# Design review: a nanobody against a Toprim domain-containing protein

An aspartate on a helix is the most distinctive residue of this site, an exposed negative charge beside a strip of largely nonpolar side chains. The target was a Toprim domain-containing protein, possibly a single domain of it, and the binder was a 113-residue nanobody. Nothing was measured experimentally: all structures and binding effects were computed predictions.

Target sequence: MRRNLLITETTMKGKGSQKQARLERLKNEIVDYVATTPGASAADIVAFLSNERKMRNHGLTTRKVGLFIPRYLSEMINFRLDSSTGKRIYHLAS

Starting nanobody: EVQLVESGGGVVQPGGSLRLSCVASRIDVSKSHMAWYRQTPGNQRDWLATITSSGRIAYADSVKGRFTVSRDNAKNTVYLQMNSLRPEDTALYYCRDIIKSYWGQGTLVTVSS

Folding the sequences together gives this model.
Amino acid sequence: MRRNLLITETTMKGKGSQKQARLERLKNEIVDYVATTPGASAADIVAFLSNERKMRNHGLTTRKVGLFIPRYLSEMINFRLDSSTGKRIYHLAS
Amino acid sequence: EVQLVESGGGVVQPGGSLRLSCVASRIDVSKSHMAWYRQTPGNQRDWLATITSSGRIAYADSVKGRFTVSRDNAKNTVYLQMNSLRPEDTALYYCRDIIKSYWGQGTLVTVSS
Repeated sequence: MRRNLLITETTMKGKGSQKQARLERLKNEIVDYVATTPGASAADIVAFLSNERKMRNHGLTTRKVGLFIPRYLSEMINFRLDSSTGKRIYHLAS
Repeated sequence: EVQLVESGGGVVQPGGSLRLSCVASRIDVSKSHMAWYRQTPGNQRDWLATITSSGRIAYADSVKGRFTVSRDNAKNTVYLQMNSLRPEDTALYYCRDIIKSYWGQGTLVTVSS
């Protein structure tokens, strides 16, 4: 009973918290890309969101994406290191 | 709370076809990022296909051209049409709500002569 959808997700939708709405959109857009582009880098994610999803005003950088994913999306997205570049290559977690 | 129920698995011969269904409750699949995975004993789940809320679709190389993901919003159901099945497609198949990280119980597909 304490898992009240209204308190968690539904309340956030209706309460005018622009910060929470931006968080949820960013989660959804990152997953949209990573879920359809195996082996994406942070630069690829930033380019997609900026160019295809009109999110340039969010101020996204590769560093911000690299901090965001483990903080908010660790159950859904993991990464491996590209052997040739050493960069994180993101994929859906198993 | 969220429940995903896979069905449509069974035993088929190589070259055969099956359509898997994933019926969802307490989420709206048209607004969700949904994926199909499969798992063999002793291994991690392998990603197969995604259909996102925005309608983007992608497939793993191993199934591209043979499997098709789709959804029926009126039935709140996601499908995986599997054609040209091979013995290596034998596995337990799962659907997933990616963001909420919910999984179904799985449906078994066996491809054997």

Numbering runs sequentially along each chain, without an antibody scheme. All mutations were in the binder, and each round was built on and compared with the best design so far, called the reference.

In the starting model, the binder's His33 (CDR1) and Thr52, Ser54 and Arg56 (CDR2) surrounded that aspartate, the target's Asp32. CDR3 lay against the target's Val31, Met76 and Leu92, while framework residues met its Pro38 and C-terminal end.

## Round 1: S53N and I99M

Binder Ser53 in CDR2 had no stable contact, and Ile99 in CDR3 packed on target Val31. The pair was evaluated for its effect on binding, and the prediction was favorable, making this the reference.

Met99 spread across the target's Lys27, Asn28 and Val31, while binder Asn53 and His33 each gained a hydrogen bond to Asn28. Methionine's longer, flexible chain probably covered more of the helix, though either mutation could have supplied the gain.

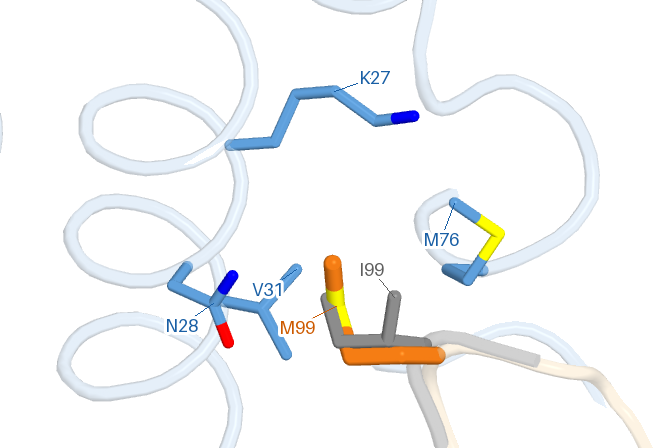
I99M beside target Lys27, Asn28, Val31 and Met76, with the old side chain gray, the new one orange and target residues blue. The close-ups each come from a single predicted structure, whose polar contacts are dashed; the discussion ignores those that don't recur across predictions.

## Round 2: T50I and R96W

Binder Thr50 in CDR2 touched target Ala35 and hydrogen-bonded to its backbone; Arg96 in CDR3 bonded to the backbones of target Glu75 and Ala93. Taken together, the mutations appeared to disfavor predicted binding strongly and were dropped.

Ile50 packed on the target's Ala35 and Leu92, but Trp96 found no lasting partner. Binder Tyr37 and Asn53 also lost their hydrogen bonds. The added nonpolar bulk apparently failed to repay the lost polar contacts.

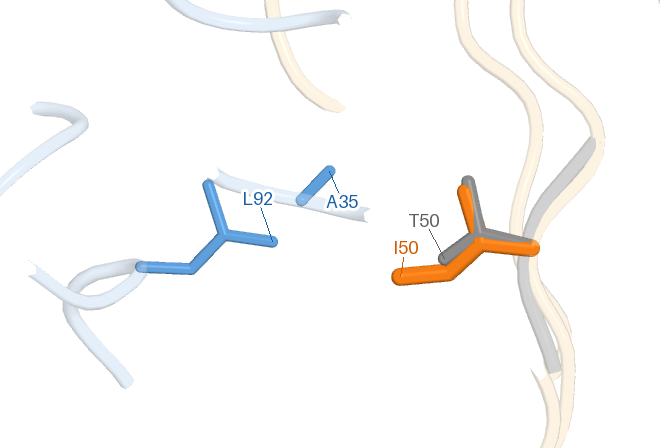
T50I near target Ala35 and Leu92, with the old binder laid onto the new pose.

## Round 3: S32R and K100G

Neither binder Ser32 in CDR1 nor Lys100 in CDR3 held a steady contact with the target. The expectation from the model was that these mutations strengthened binding, and both were carried forward.

The new residues also stayed clear of the target. Binder Ser54 gained a hydrogen bond to target Arg53, while binder Asn53 lost its bond to target Asn28. An effect on loop shape was possible, but the contacts did not explain the gain.

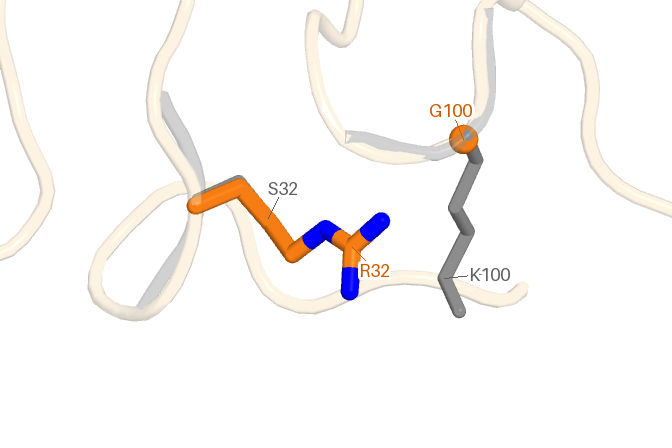
S32R and K100G, with no target residue close enough to be drawn.

## Round 4: T52I and R56K

Binder Thr52 packed against and hydrogen-bonded to target Asp32. Binder Arg56 formed a salt bridge with Asp32, bonded to target Thr36 and packed on Thr36 and Phe48, despite the nearby positive charge of target Arg53. The computed call on these mutations was strongly unfavorable, and the reference stood.

No reliable pose emerged. Isoleucine lacks threonine's hydroxyl and lysine lacks arginine's broad guanidinium group, so the pair may have undermined the hold on Asp32 from both positions.

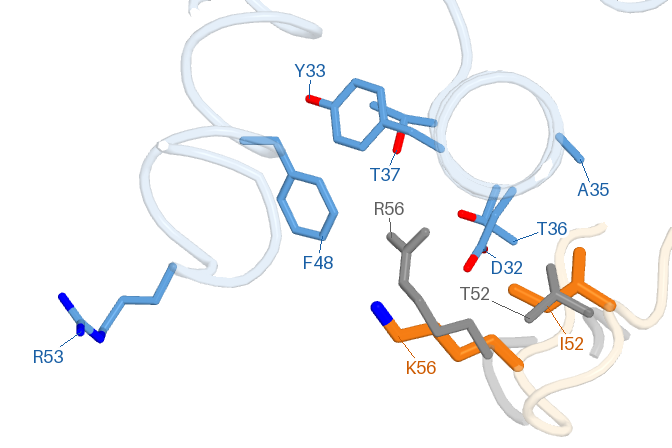
R56K and T52I with target Asp32, Tyr33, Ala35, Thr36, Thr37, Phe48 and Arg53.

## Round 5: S54N and S101Y

Binder Ser54 hydrogen-bonded to the target's Asp32 and Arg53, and Ser101 in CDR3 grazed its Glu75 and Met76. As a pair, the mutations appeared to disfavor binding in the model and were not kept.

Asn54 retained only the Asp32 bond, and Tyr101 packed on target Glu75. Binder Met99 reached target Met76, but binder Ile98 left it, and the binder's Thr52 and Arg96 lost their bonds to Asp32 and Glu75, respectively. The larger side chains may have unsettled their neighbors.

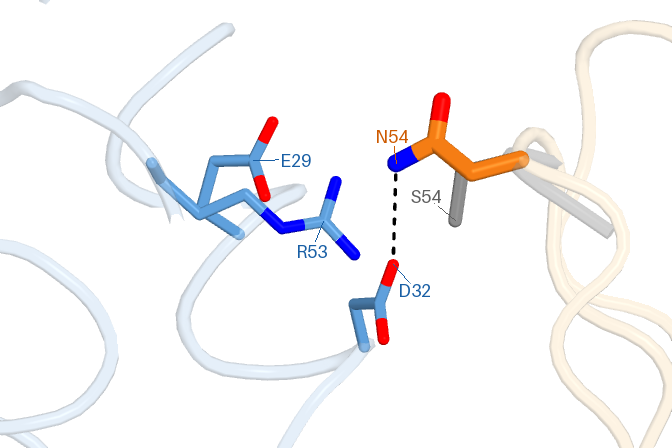
S54N with target Glu29, Asp32 and Arg53.

## Round 6: T52V and R96K

Binder Thr52 bonded to target Asp32, and Arg96 to the backbones of target Glu75 and Ala93. The best estimate was that these mutations weakened binding, so the reference was unchanged.

Val52 packed on the target's Asp32 and Thr36, Lys96 only brushed its Ala93, and binder Ser54 lost its bond to target Arg53. Valine matches threonine's shape but cannot hydrogen-bond to a carboxylate, a plausible cost that could not be separated from that of R96K.

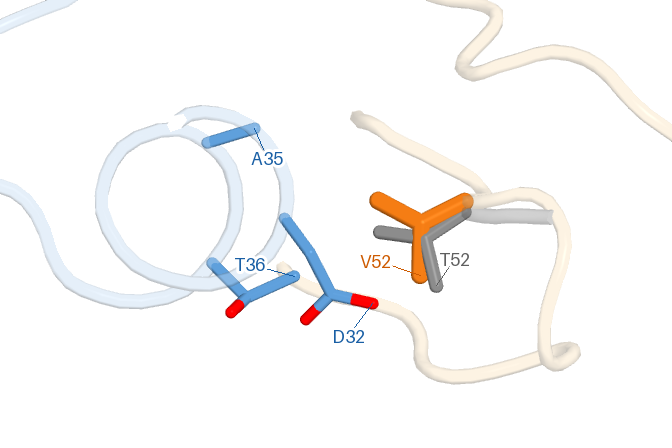
T52V with target Asp32, Ala35 and Thr36.

## Round 7: R56S and I98V

Binder Arg56 engaged the target's Asp32, Thr36 and Phe48, while Ile98 in CDR3 rested on its Val31, Met76 and Leu92. The shorter side chains were evaluated, and the predicted effect on binding was strongly unfavorable. Neither was retained.

Ser56 made only glancing contact with target Thr36, and Val98 no longer reached target Val31. Binder Thr50 and Ser54 lost bonds to target Ala35 and Arg53. Giving up the salt bridge together with nonpolar packing was the likely cause.

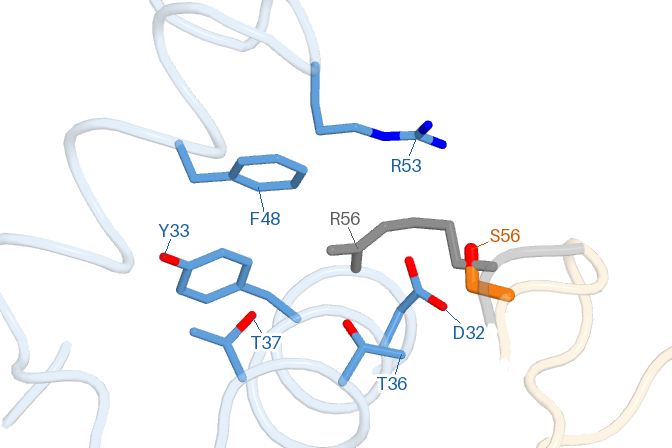
R56S with target Asp32, Tyr33, Thr36, Thr37, Phe48 and Arg53.

## Round 8: T50Y and R56Q

Binder Thr50 sat against the target's Ala35 and Thr36, bonding to the Ala35 backbone, and Arg56 supplied the salt bridge to its Asp32. Together, the mutations appeared to disfavor modelled binding severely and were set aside.

The binder could not be placed with confidence. Glutamine removed the positive charge, and tyrosine may have been too large for a position so close to the helix.

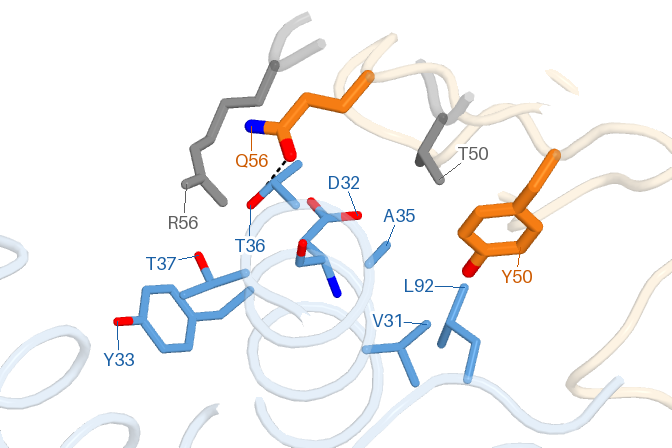
R56Q and T50Y with target residues including Asp32, Ala35, Thr36 and Leu92.

## Round 9: G55D and A58G

In CDR2, binder Gly55 had no regular target contact and Ala58 packed on target Thr36. The prediction was that the pair strengthened binding, and it became the reference.

Asp55 made no steady contact and Gly58 hardly touched target Thr36, but binder Arg56 gained a hydrogen bond to target Thr37. Removing a methyl group or altering the turn may have let the loop seat its arginine better.

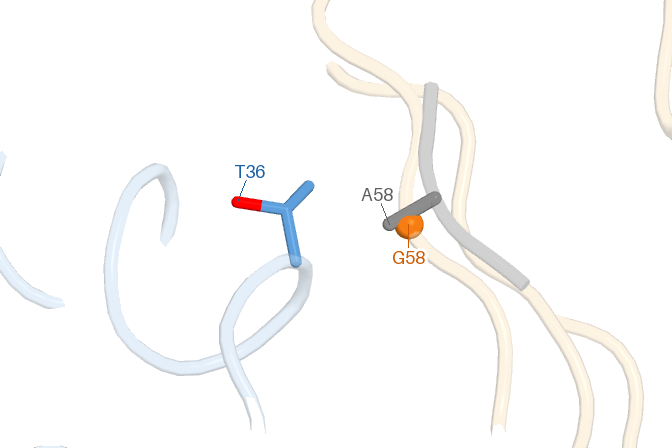
A58G beside target Thr36.

## Round 10: I57V and I98M

Binder Ile57 in CDR2 skimmed target Thr36, and Ile98 now packed on target Met76 and Leu92. On evaluation, the computed call for binding was strongly unfavorable, and both isoleucines stayed.

The model gave no dependable pose, so no contacts explained the loss. Both changes preserved nonpolar character, which suggested that shape mattered at one position or both.

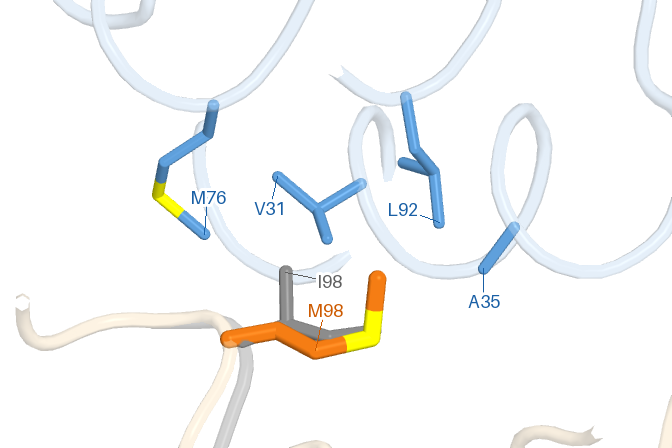
I98M with target Val31, Ala35, Met76 and Leu92.

## Round 11: R56H and M99T

Binder Arg56 linked the target's Asp32, Thr36, Thr37 and Phe48, and Met99 covered its Lys27, Asn28 and Val31. Taken jointly, the mutations appeared to reduce predicted binding sharply and were discarded.

His56 offered only a hydrogen bond to target Asp32, Thr99 just grazed target Met76, and binder Ser54 lost its bond to target Arg53. Both replacements probably lacked the reach to cover the helix.

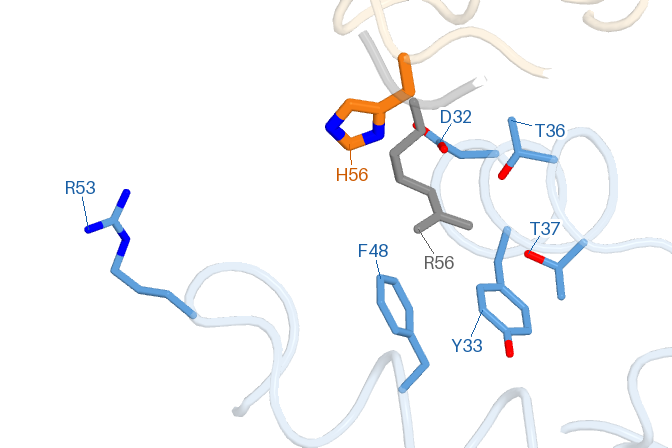
R56H with target Asp32, Tyr33, Thr36, Thr37, Phe48 and Arg53.

## Round 12: G58A and S101Y

Binder Gly58 lightly touched target Thr36, as Ser101 did target Glu75 and Met76. The expectation was that enlarging them weakened binding greatly, and the reference held.

Ala58 and Tyr101 packed more fully on those same partners, but binder Arg56 lost its bond to target Thr37 and framework Trp47 left target Leu92. The Thr37 bond had arrived with Gly58 and now left with it, hinting that it needed the room. Tyr101 could equally have caused the decline.

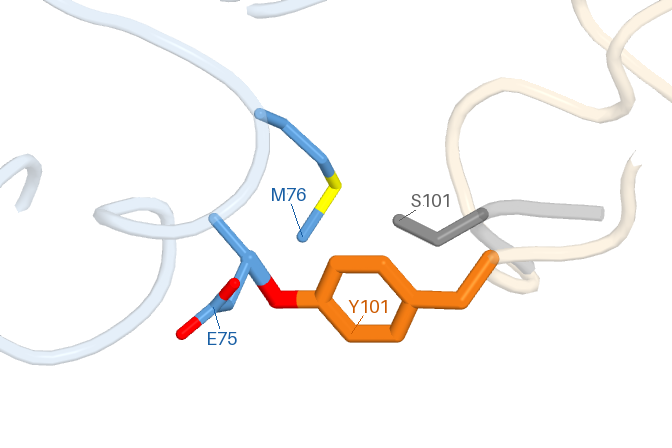
S101Y with target Glu75 and Met76.

## Round 13: R96H and S101T

Binder Arg96 bonded to the backbones of target Glu75 and Ala93, and Ser101 sat at the edge of Glu75 and Met76. The pair was assessed for binding, and the predicted call was about neutral, leaving the reference in place.

His96 had no stable contact. However, Thr101 packed on target Met76, binder Ile98 regained target Val31, and framework Gln44 bonded to target Ser94. Either the arginine's bonds contributed little or these gains offset their loss.

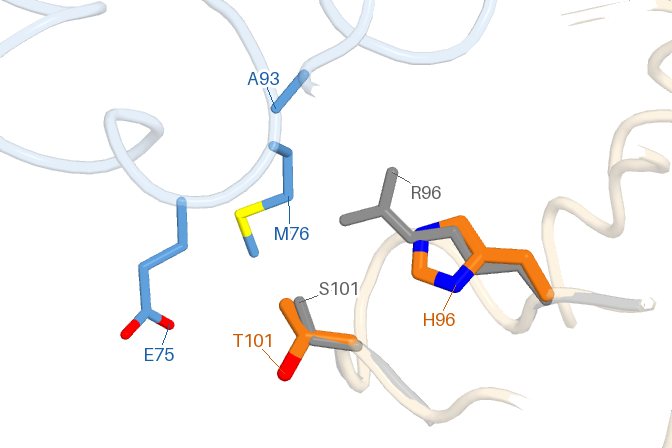
R96H and S101T with target Glu75, Met76 and Ala93.

## Round 14: T52P and R96K

Binder Thr52 offered its hydroxyl to target Asp32, while Arg96 reached the target backbone at Glu75 and Ala93. In combination, the mutations appeared to disfavor computed binding heavily and were not adopted.

Pro52 packed on target Asp32 and Thr36 without a hydrogen bond, and Lys96 scarcely met target Ala93. Binder Ser54 lost target Arg53, and Met99 lost target Asn28. Beyond removing the hydroxyl, proline may have strained CDR2.

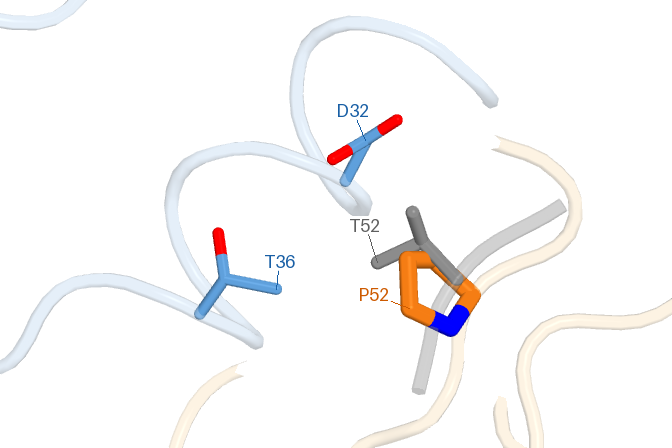
T52P with target Asp32 and Thr36.

## Round 15: S54K and M99L

Binder Ser54 bridged the target's Asp32 and Arg53, and Met99 lay along its Lys27, Asn28 and Val31. The model's estimate was that the mutations weakened binding, so neither went forward.

The new lysine only brushed the target's Glu29, Asp32 and Lys54, while Leu99 traded target Lys27 for Met76. Binder Arg56 moved away from target Arg53 and bonded to the Asp32 backbone in place of Thr37, and Ile98 picked up target Val31. Lysine probably could not replace the compact hydroxyl, although leucine's share was unclear.

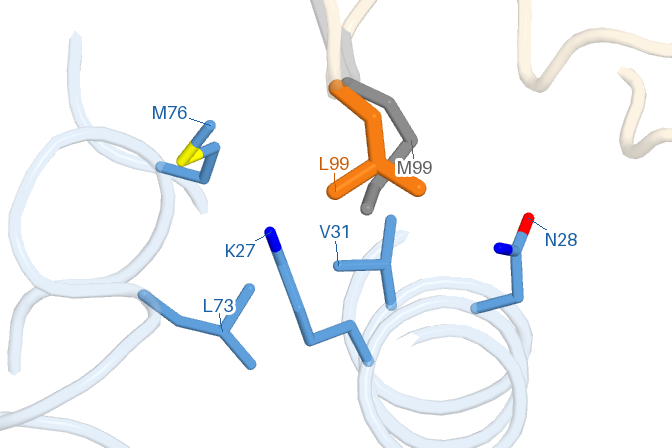
M99L with target Lys27, Asn28, Val31, Leu73 and Met76.

## Round 16: R56K and R96K

Binder Arg56 contacted the target's Asp32, Thr36, Thr37 and Phe48, and Arg96 its Glu75 and Ala93 backbones. These charge-preserving mutations were evaluated, and the binding prediction was unfavorable. Both arginines remained.

Lys56 kept the salt bridge and the Thr36 contacts but missed target Thr37 and Phe48, while Lys96 barely reached target Ala93. Charge alone seemed insufficient, perhaps because arginine's flat end can both pack and donate hydrogen bonds in several directions.

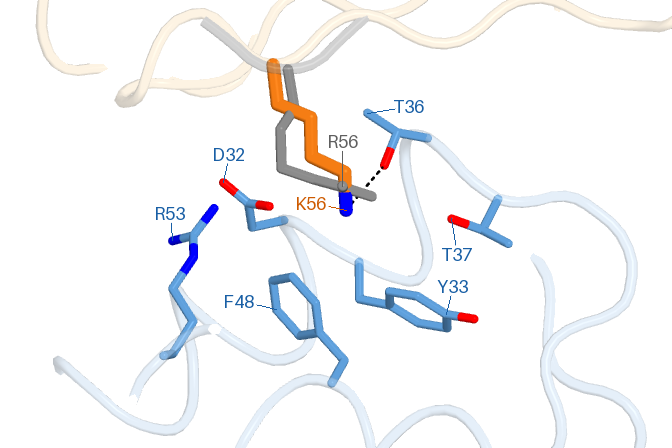
R56K with target Asp32, Tyr33, Thr36, Thr37, Phe48 and Arg53.

## Round 17: S54Y and R56G

Binder Ser54 and Arg56 both engaged target Asp32, with the serine also bonding to target Arg53. Taken as a pair, the mutations appeared to disfavor predicted binding and were left behind.

Tyr54 packed across the target's Asn28, Glu29, Asp32 and Arg53. Gly56 made only faint contact, and binder Thr50 came off target Thr36. The ring may have partly compensated for the missing arginine, but it restored neither the salt bridge nor the hydrogen bonds.

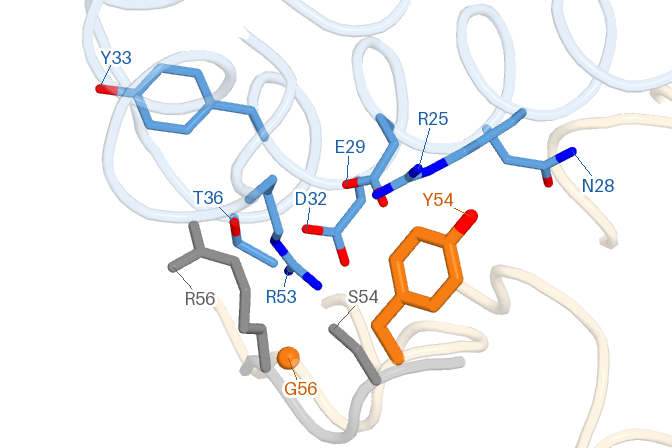
R56G and S54Y with target residues including Asn28, Glu29, Asp32, Thr36 and Arg53.

## Round 18: I57Q and I98Q

Binder Ile57 lay at the margin of target Thr36, and Ile98 packed on target Met76 and Leu92. The prediction was that the glutamines weakened binding substantially, and the reference was retained.

The pose shifted. Gln57 remained marginal, while Gln98 left target Met76, packed on Ala35 and Leu92, and bonded to the Ala35 backbone. Binder His33 lost its Asp32 packing and its bond to the Asn28 backbone, and Tyr37 lost its bond to target Ala93. A polar amide probably suited this nonpolar patch poorly.

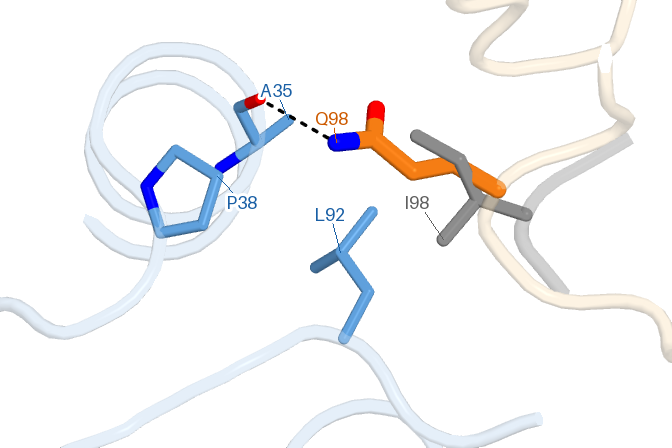
I98Q near target Ala35, Pro38 and Leu92, with the old binder laid onto the new pose.

## Round 19: H33Y and T50H

Binder His33 hydrogen-bonded to target Asn28 and packed on Val31 and Asp32, while Thr50 held the target's Ala35 and Thr36. The mutations were evaluated for binding, and the computed call was strongly unfavorable. Neither was kept.

No convincing pose was found. Larger side chains at both positions may have crowded the binder away from the helix.

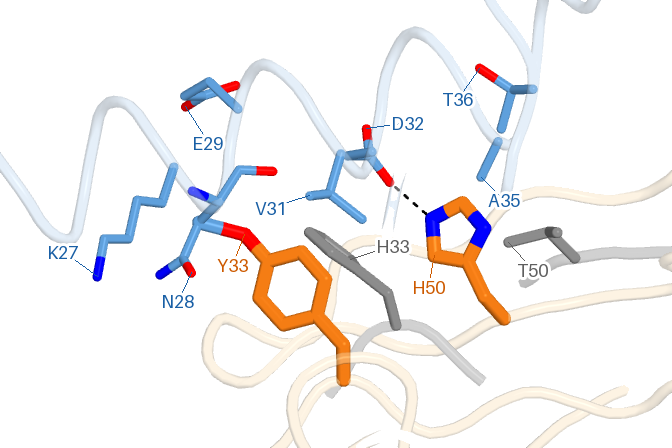
H33Y and T50H with target residues including Asn28, Val31, Asp32, Ala35 and Thr36.

## The final design

The best design was the reference from round 9, carrying S32R, S53N, G55D, A58G, I99M and K100G. It was predicted to bind far better than the start, with a confidently modelled interface.

Final nanobody: EVQLVESGGGVVQPGGSLRLSCVASRIDVSKRHMAWYRQTPGNQRDWLATITNSDRIGYADSVKGRFTVSRDNAKNTVYLQMNSLRPEDTALYYCRDIMGSYWGQGTLVTVSS

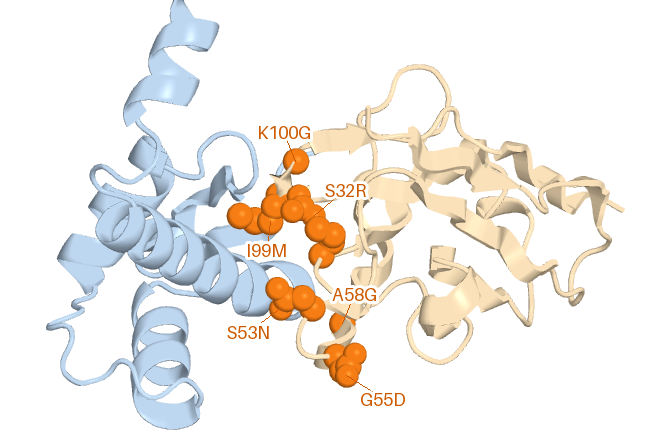
The final complex, with the target pale blue, the binder pale orange and side chains that differ from the start as orange spheres.

## What this target wants

Mutations always came in pairs, so preferences at single positions remained inferences. The predictions favored a polar cluster around target Asp32, with small hydroxyl side chains at binder positions 52 and 54 and arginine at 56, which also reached target Thr36, Thr37 and Phe48. Every design that replaced any of these fared worse. Glycine at binder position 58 may have given the arginine room.

Along the same helix, the predictions favored keeping the binder's His33 against target Asn28 and its Thr50 against the Ala35 backbone. CDR3 did best with nonpolar side chains: branched Ile98 on target Met76 and Leu92, and long Met99 over target Lys27, Asn28 and Val31. Binder Arg96 looked more negotiable, since histidine there was tolerated alongside Thr101. Framework Tyr37, Trp47 and Trp103 completed the interface but were never varied.

The predictions argued against larger side chains at binder positions 33 and 50, tyrosine at 101, a polar residue at 98, and exchanging hydrogen bonds to target Asp32 for packing alone. They favored leaving the central contacts intact and adjusting the loop residues around them.